# Antibody Fv against a putative ATP-dependent zinc protease domain-containing protein

Target sequence: MTAKITVGWREWLSLPELGIEKVKAKIDTGARTSCIHALNIEEYEVDGEKWVKFITQPLQEDEETQVVCNAKVKKKKHVTSSGGQKELRYFIETTLHSGKYSWPIEITLTSRATMKFRMLLGRTAMENRIVVDPALSHLL

Starting Fv: VH: QVQLQESGPGLVKPSQTLSLTCSFSGFSATSNSFLVGWIRQPSGKGLEWLAHILYTDKKRYNPSLKSRLTISKDTSKNQVSLKITSVTAADTAVYFCAHISASALYFNYWGQGTLVTVSS VL: DIQMTQSTSSLSASVGDRVTITCRASQSLIGFLNWYQQKPGKAVKLLIYYTNNLHSGVPSRFSGSGSGTDYTLTISSLQQEDFATYFCQQSILPRLTFGQGTKLEIK

In silico complex, binder last:
Amino acid sequence: MTAKITVGWREWLSLPELGIEKVKAKIDTGARTSCIHALNIEEYEVDGEKWVKFITQPLQEDEETQVVCNAKVKKKKHVTSSGGQKELRYFIETTLHSGKYSWPIEITLTSRATMKFRMLLGRTAMENRIVVDPALSHLL
Amino acid sequence: QVQLQESGPGLVKPSQTLSLTCSFSGFSATSNSFLVGWIRQPSGKGLEWLAHILYTDKKRYNPSLKSRLTISKDTSKNQVSLKITSVTAADTAVYFCAHISASALYFNYWGQGTLVTVSS
Amino acid sequence: DIQMTQSTSSLSASVGDRVTITCRASQSLIGFLNWYQQKPGKAVKLLIYYTNNLHSGVPSRFSGSGSGTDYTLTISSLQQEDFATYFCQQSILPRLTFGQGTKLEIK
Repeated sequence: MTAKITVGWREWLSLPELGIEKVKAKIDTGARTSCIHALNIEEYEVDGEKWVKFITQPLQEDEETQVVCNAKVKKKKHVTSSGGQKELRYFIETTLHSGKYSWPIEITLTSRATMKFRMLLGRTAMENRIVVDPALSHLL
Repeated sequence: QVQLQESGPGLVKPSQTLSLTCSFSGFSATSNSFLVGWIRQPSGKGLEWLAHILYTDKKRYNPSLKSRLTISKDTSKNQVSLKITSVTAADTAVYFCAHISASALYFNYWGQGTLVTVSS
Repeated sequence: DIQMTQSTSSLSASVGDRVTITCRASQSLIGFLNWYQQKPGKAVKLLIYYTNNLHSGVPSRFSGSGSGTDYTLTISSLQQEDFATYFCQQSILPRLTFGQGTKLEIK
């Protein structure tokens, strides 16, 4: 029997396969699917498979530190934002890492340039793994 | 301060398995920035990427050689190993290990290389 | 499979010259192009990553440019220590491939 990990409402995480060593994420039980800040999203094809290139800015209030990322497209699907607007988003699969914990997640790409958090961790990444203590931060 | 050092057998006979070890310092196999790979250079020109491995143990192989390659890591020893099965003279080369940035996949720190000759 | 071509295998120049080394890919790289220097007896050294970003410790006389299938490495004023072989490398996943190299000889 594996106990769930207790985390705060915000945590420092890494996405090592994307080259993101540190990003602050809101642990967001109101979101089904995780998302991360992405700019300059360009689709390309290698050997008949679709990939995306994008740039992220993983540090809060820092637009100068940029990480160039690429990943295989899992799917491309319309997602309804909290404001009711539909957005066509790329879905990728990557590895989430924090402390000694690591597991695969699905994450969408969207602009969060004006948002407090560059990343949201959604319910599909939390299921059977995470319990959130809203009074705490940075437990990992 | 990042340093990588290859070690290998020098001489291998055809049809045998070539085993190479990369020992490194200045970063850790348990680091979330860990990404190490192997490149070879046959006599003359040309560098050929072979494989790489992340700290998550995710592995990628050159598709043209994938059936013959195995990459692995030993986190307790800060080592990465590469095996190449069923070697031929075409596998004679200098073999390098290198640290790789996952962002834009460039080889930012290289070892000095080790020569492996495949000969009867 | 992506073929990387450095059409010039050897290039001679004098100290102080502006030198340009070219690299062509068989398909668009969308900026995933890196440059390396290899000197006899020394480790291979990264110069430029993602088209035009200078790696730490690389002199400012090195620069990169290009787009699509065509990329260049420029040395604005050649120095004696720049005698070496230069390789381009594409990094579009899943295959990473290098050009054949351009040997720069100092007159």

The site on this putative zinc protease has two main parts. In the starting model, the light chain covers a strand surface made of target Tyr44, Val46, Trp51, Lys53, Val68 and Asn70. The heavy chain meets a more polar patch around target Glu17, Glu21 and His97, while its CDR-H3 reaches the backbone of target Val68.

All structures and binding outcomes here are computational estimates, and none has been measured. Numbering runs sequentially along each chain, without an antibody scheme. Each step compares one substitution with the incumbent, the best design so far.

## CDR-H3 and CDR-L3 on the target strands

Step 1. For heavy-chain Ser103Arg, the predicted binding verdict is unfavorable. The serine, in CDR-H3, hydrogen-bonds to the backbone of target Val68, whereas the arginine variant cannot be placed reliably. A long, charged side chain may not fit so close to the strand.

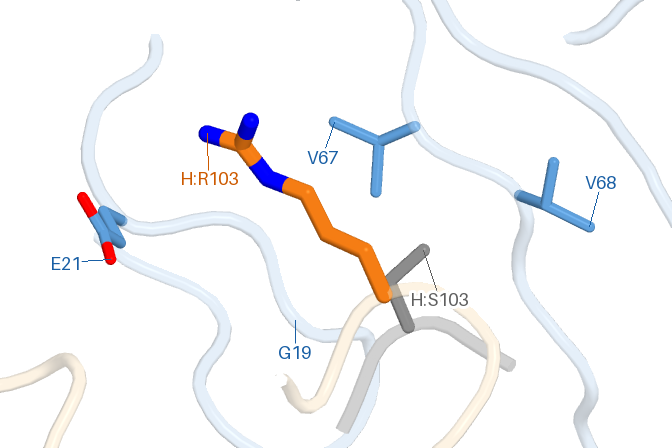
Heavy-chain Ser103Arg, with the old side chain in gray, the new one in orange, and target Gly19, Glu21, Val67 and Val68 in blue. Throughout, dashed lines are the polar contacts of just the one model drawn; only those that persist from model to model count as bonds in the text.

Step 2. Light-chain Ile92Leu seems to help predicted binding greatly, and the variant becomes the incumbent. Both side chains rest against target Tyr44, but new contacts appear elsewhere. The backbone of light-chain Leu93 hydrogen-bonds to that tyrosine, heavy-chain Ser103 meets target Val67, and heavy-chain Ala104 forms a backbone-to-backbone hydrogen bond with target Val68. Moving the side-chain branch away from the backbone may let both loops settle onto the strands.

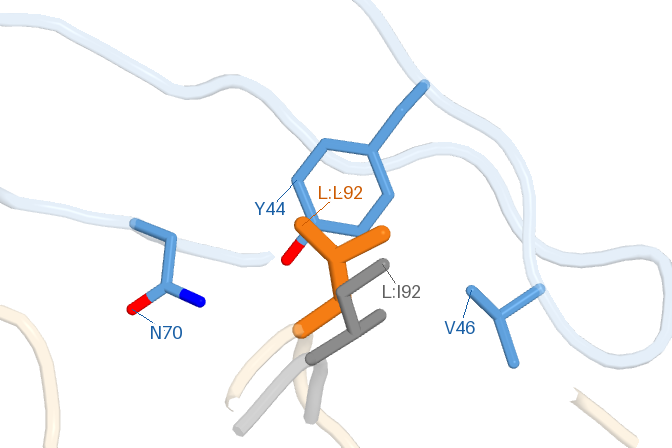
Light-chain Ile92Leu beside target Tyr44, Val46 and Asn70.

Step 3. The light-chain Pro94Arg variant is dropped, as it is expected to bind far worse. Proline lies against target Val46 and Trp51, and with arginine the model finds no dependable arrangement. The substitution probably costs both a compact nonpolar contact and the ring that restrains CDR-L3.

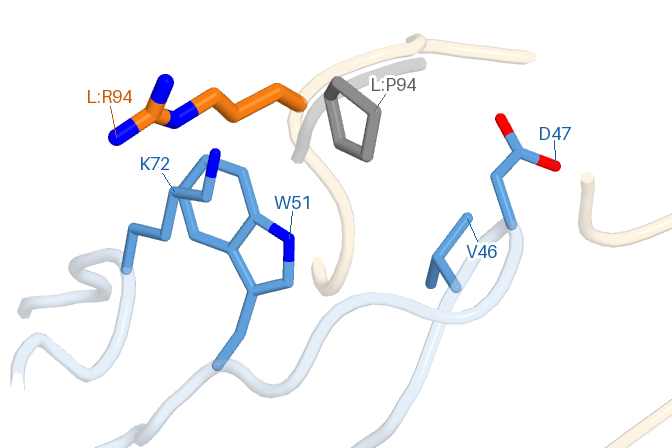
Light-chain Pro94Arg laid onto the earlier design's pose, with target Val46, Asp47, Trp51 and Lys72.

Step 4. The computed binding change for light-chain Leu93Trp is a large decrease. Like leucine, tryptophan touches target Trp51 and Asn70 and keeps the backbone hydrogen bond to target Tyr44. The losses fall on the other chain: heavy-chain Asn32, Ser103 and Ala104 give up contacts with target Glu21, Val67 and Val68, respectively. Accommodating the larger ring may shift the whole Fv.

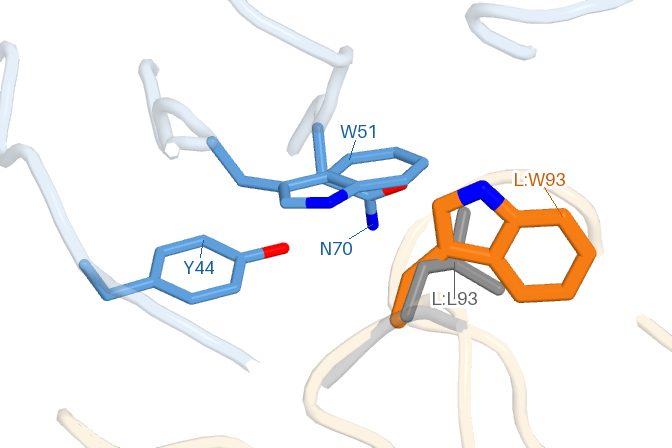
Light-chain Leu93Trp with target Tyr44, Trp51 and Asn70.

## CDR-H2 and CDR-L1 around target Trp51 and Tyr44

Step 5. Looking at heavy-chain Arg60Gly, the modelled verdict on binding is unfavorable. Arginine only grazes target Trp51, and glycine makes no lasting contact. So small a loss hardly explains the result, though glycine may also loosen CDR-H2.

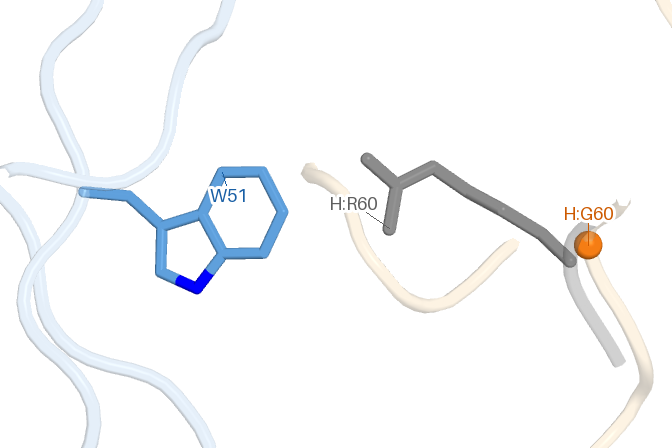
Heavy-chain Arg60Gly near target Trp51.

Step 6. Light-chain Ile30Leu appears to help binding in the model and is carried forward with light-chain Leu92. Either isomer at this CDR-L1 position sits against target Glu42, Tyr44 and Lys53, so the contacts do not account for the gain. Leucine may simply fit the tyrosine ring and the neighboring aliphatic stems better.

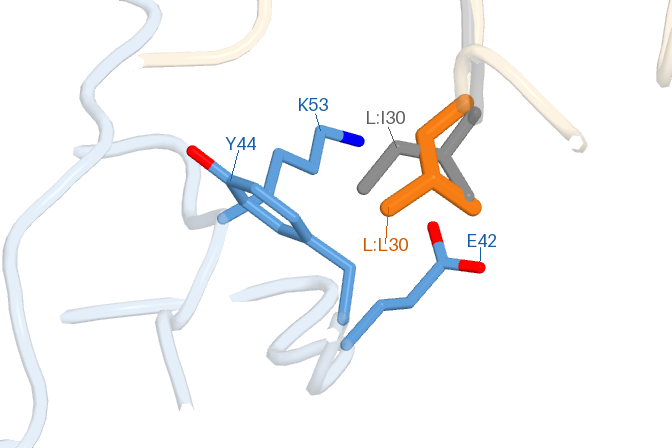
Light-chain Ile30Leu with target Glu42, Tyr44 and Lys53.

## CDR-L3 against target Tyr44, Val46 and Trp51

Step 7. The light-chain Leu92Val variant is set aside, with far weaker predicted binding. Leucine leans on target Tyr44, while the valine variant has no trustworthy placement. Valine is shorter and, like the starting isoleucine, branches at the beta carbon, a shape that seems poorly suited here.

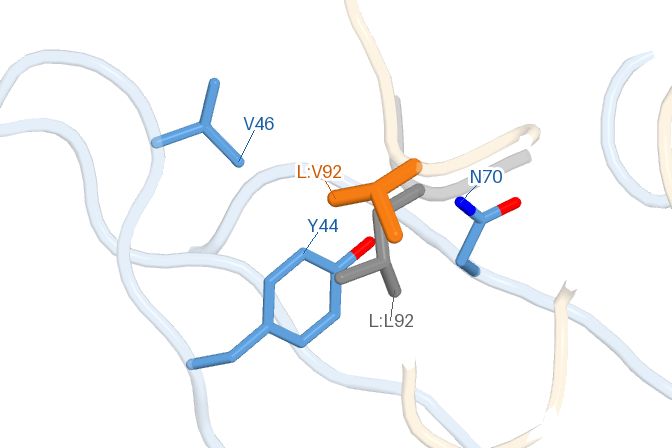
Light-chain Leu92Val beside target Tyr44, Val46 and Asn70.

Step 8. For light-chain Pro94Gly, computed binding falls steeply. Glycine has no side chain to replace proline's contact with target Val46 and Trp51, and the modelled complex becomes uncertain. Since a tiny residue fares badly too, arginine's bulk and charge are unlikely to be the whole problem at this position.

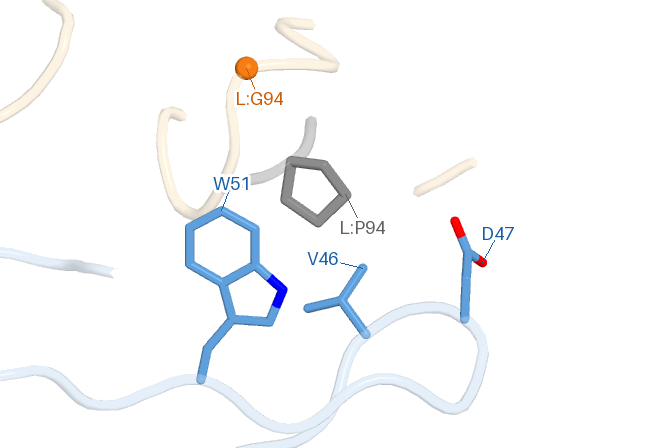
Light-chain Pro94Gly with target Val46, Asp47 and Trp51.

Step 9. On light-chain Pro94Leu, the predicted verdict is strongly unfavorable. Leucine could in principle offer target Val46 and Trp51 a nonpolar surface as proline does, yet no reliable binding mode emerges. This suggests that proline's shape or backbone restraint matters beyond its hydrophobicity.

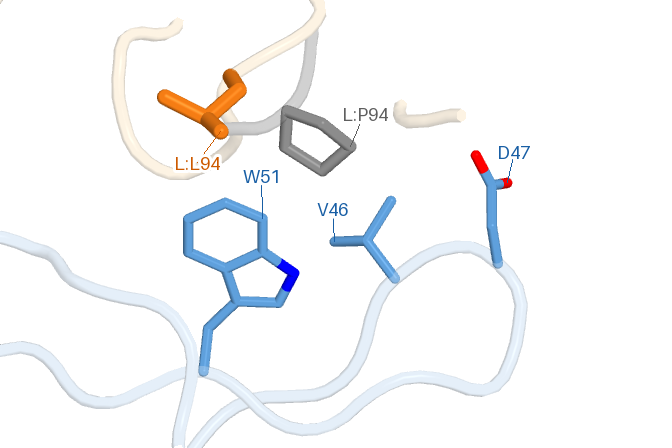
Light-chain Pro94Leu superimposed on the earlier design's pose, with target Val46, Asp47 and Trp51.

Step 10. Light-chain Pro94Asn seems to hurt modelled binding badly. Proline's fit against target Val46 and Trp51 again gives way to an uncertain arrangement. Asparagine is common in turns, but its polar amide is probably a poor partner for these side chains, and it lacks proline's rigidity.

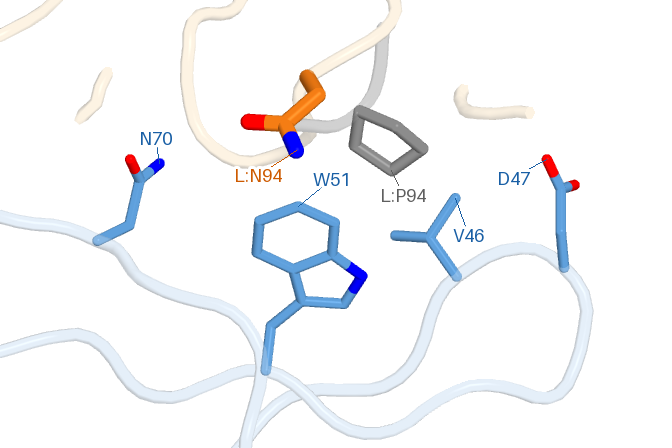
Light-chain Pro94Asn laid onto the earlier design's pose, with target Val46, Asp47, Trp51 and Asn70.

Step 11. The light-chain Leu92Thr variant is discarded, being predicted to bind far worse. Leucine's contact with target Tyr44 has no clear counterpart, because the variant cannot be positioned with confidence. Threonine shares the beta branch of valine and isoleucine and adds a hydroxyl, supporting the inference that this spot prefers a nonpolar side chain branched farther out.

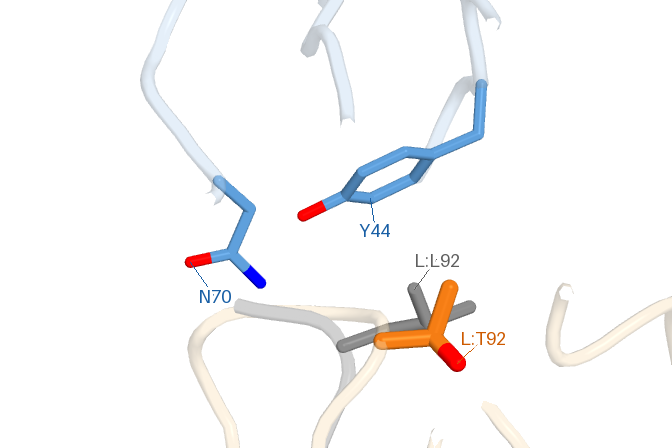
Light-chain Leu92Thr overlaid on the earlier design's pose, with target Tyr44 and Asn70.

## Contacts around target Val68, Asn70 and Trp51

Step 12. The expected binding change for heavy-chain Ser103Leu is a large decrease. In the incumbent, serine touches target Val67 and hydrogen-bonds to the backbone of target Val68, while leucine leaves the complex poorly defined. Taken with arginine, this points to a need for small size, a hydroxyl, or both.

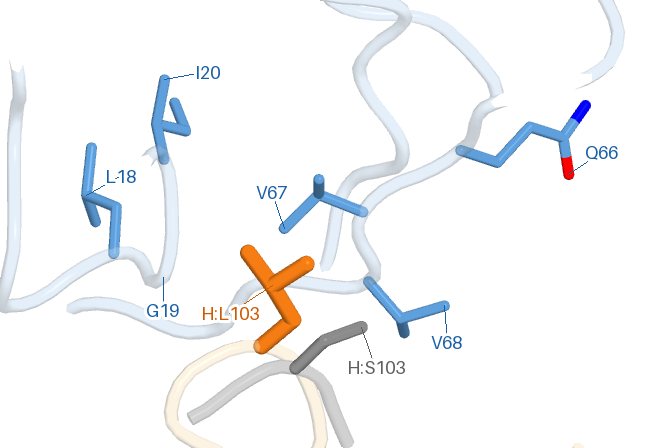
Heavy-chain Ser103Leu laid onto the earlier design's pose, with target Leu18, Gly19, Ile20, Gln66, Val67 and Val68.

Step 13. For heavy-chain Arg60Tyr, the computed verdict is strongly unfavorable. Arginine by now lies against target Trp51, and tyrosine holds no consistent contact. Heavy-chain Thr56, Lys58 and Ser103 also lose packing against target Pro16, Glu17 and Val67, respectively. Light-chain Leu92 gains a backbone hydrogen bond to target Tyr44 and light-chain Leu93 reaches target Val46, but these apparently do not compensate. Arginine's long, flexible side chain may reach the indole in a way that neither glycine nor tyrosine can.

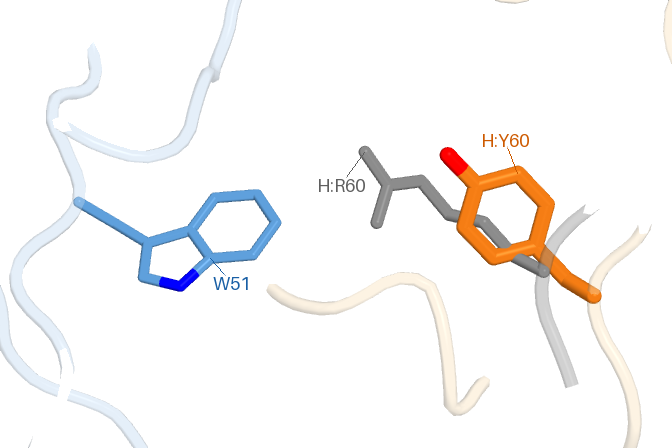
Heavy-chain Arg60Tyr near target Trp51.

Step 14. Light-chain Ser91Gln looks very harmful to predicted binding. Its backbone hydrogen bond to target Asn70 survives, heavy-chain Tyr55 gains contact with target Pro16, and the light-chain Leu30 backbone bonds to target Lys53. However, heavy-chain Ser103 and Ala104 both lose their hydrogen bonds to the backbone of target Val68. The longer glutamine may push CDR-H3 away from that strand.

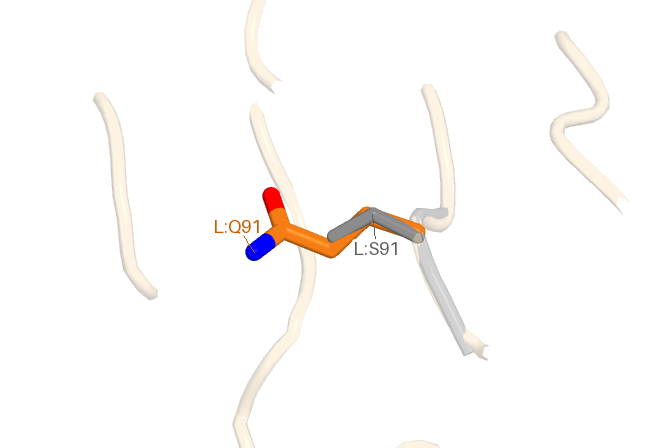
Light-chain Ser91Gln, with no target residue near enough to be drawn.

## CDR-H1 and CDR-H2 at target Glu21 and Glu17

Step 15. The heavy-chain Ser33Asp variant is dropped, with much weaker binding expected. Serine rests against target Glu21, whereas aspartate finds no stable partner, plausibly because the two carboxylates repel. Farther away, heavy-chain Ser103 loses touch with target Val67, and light-chain Ser91 loses its backbone hydrogen bond to target Asn70.

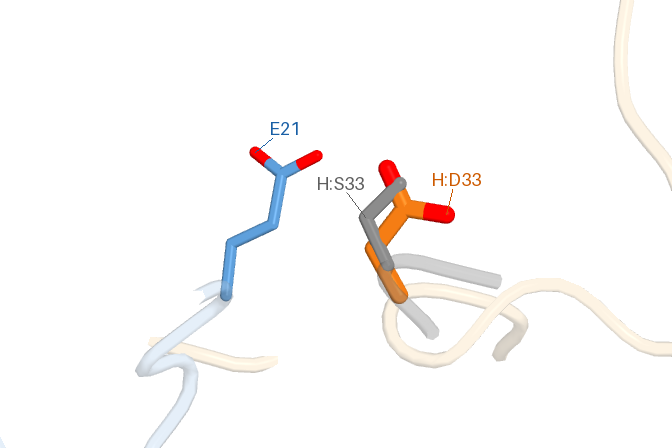
Heavy-chain Ser33Asp beside target Glu21.

Step 16. With heavy-chain Leu54Tyr, predicted binding increases, and the variant becomes the incumbent. Tyrosine lies against target Glu17 as leucine does, and heavy-chain Thr56 now packs against that glutamate too. A broad ring with a polar tip may suit this charged patch better than a purely aliphatic side chain.

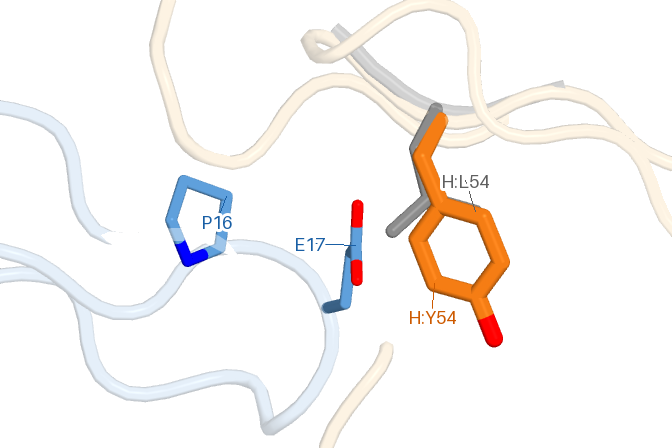
Heavy-chain Leu54Tyr with target Pro16 and Glu17.

## The whole interface

The best design overall carries light-chain Ile30Leu and Ile92Leu with heavy-chain Leu54Tyr. It is predicted to bind far better than the start, and its interface is modelled with confidence.

Final Fv: VH: QVQLQESGPGLVKPSQTLSLTCSFSGFSATSNSFLVGWIRQPSGKGLEWLAHIYYTDKKRYNPSLKSRLTISKDTSKNQVSLKITSVTAADTAVYFCAHISASALYFNYWGQGTLVTVSS VL: DIQMTQSTSSLSASVGDRVTITCRASQSLLGFLNWYQQKPGKAVKLLIYYTNNLHSGVPSRFSGSGSGTDYTLTISSLQQEDFATYFCQQSLLPRLTFGQGTKLEIK

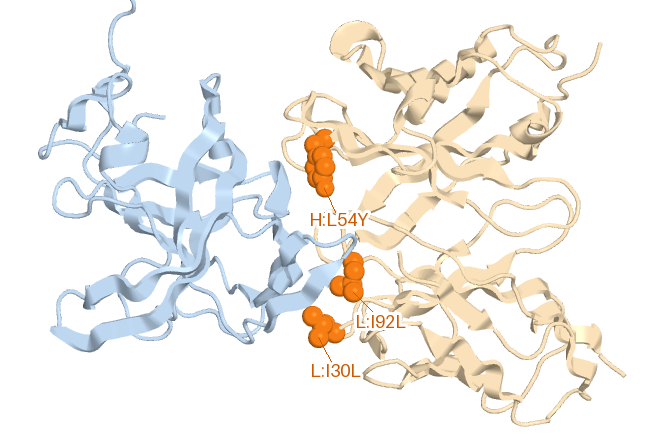
The final complex, with the target in pale blue, the binder in pale orange, and side chains that differ from the start as orange spheres.

On the strand surface, the predictions favor closely fitted nonpolar side chains. These are leucine at light-chain 30 and 92 against target Tyr44, leucine at light-chain 93 against target Trp51, and proline at light-chain 94 against target Val46 and Trp51. Arginine is preferred at heavy-chain 60, beside the same tryptophan. Small serines at heavy-chain 103 and light-chain 91 appear to let CDR-H3 hydrogen-bond to the backbone of target Val68.

On the acidic patch, the predictions favor tyrosine at heavy-chain 54 and a small, neutral serine at heavy-chain 33. Heavy-chain Thr56 and Lys58 add a hydrogen bond and a salt bridge to target Glu17, although no step tests them.

The models argue against beta-branched residues at light-chain 92, replacing light-chain Pro94, and placing negative charge beside target Glu21. They also disfavor extra bulk at heavy-chain 103 and at light-chain 91 and 93. At those two light-chain positions, a larger residue can keep its own contacts while costing the heavy chain hydrogen bonds.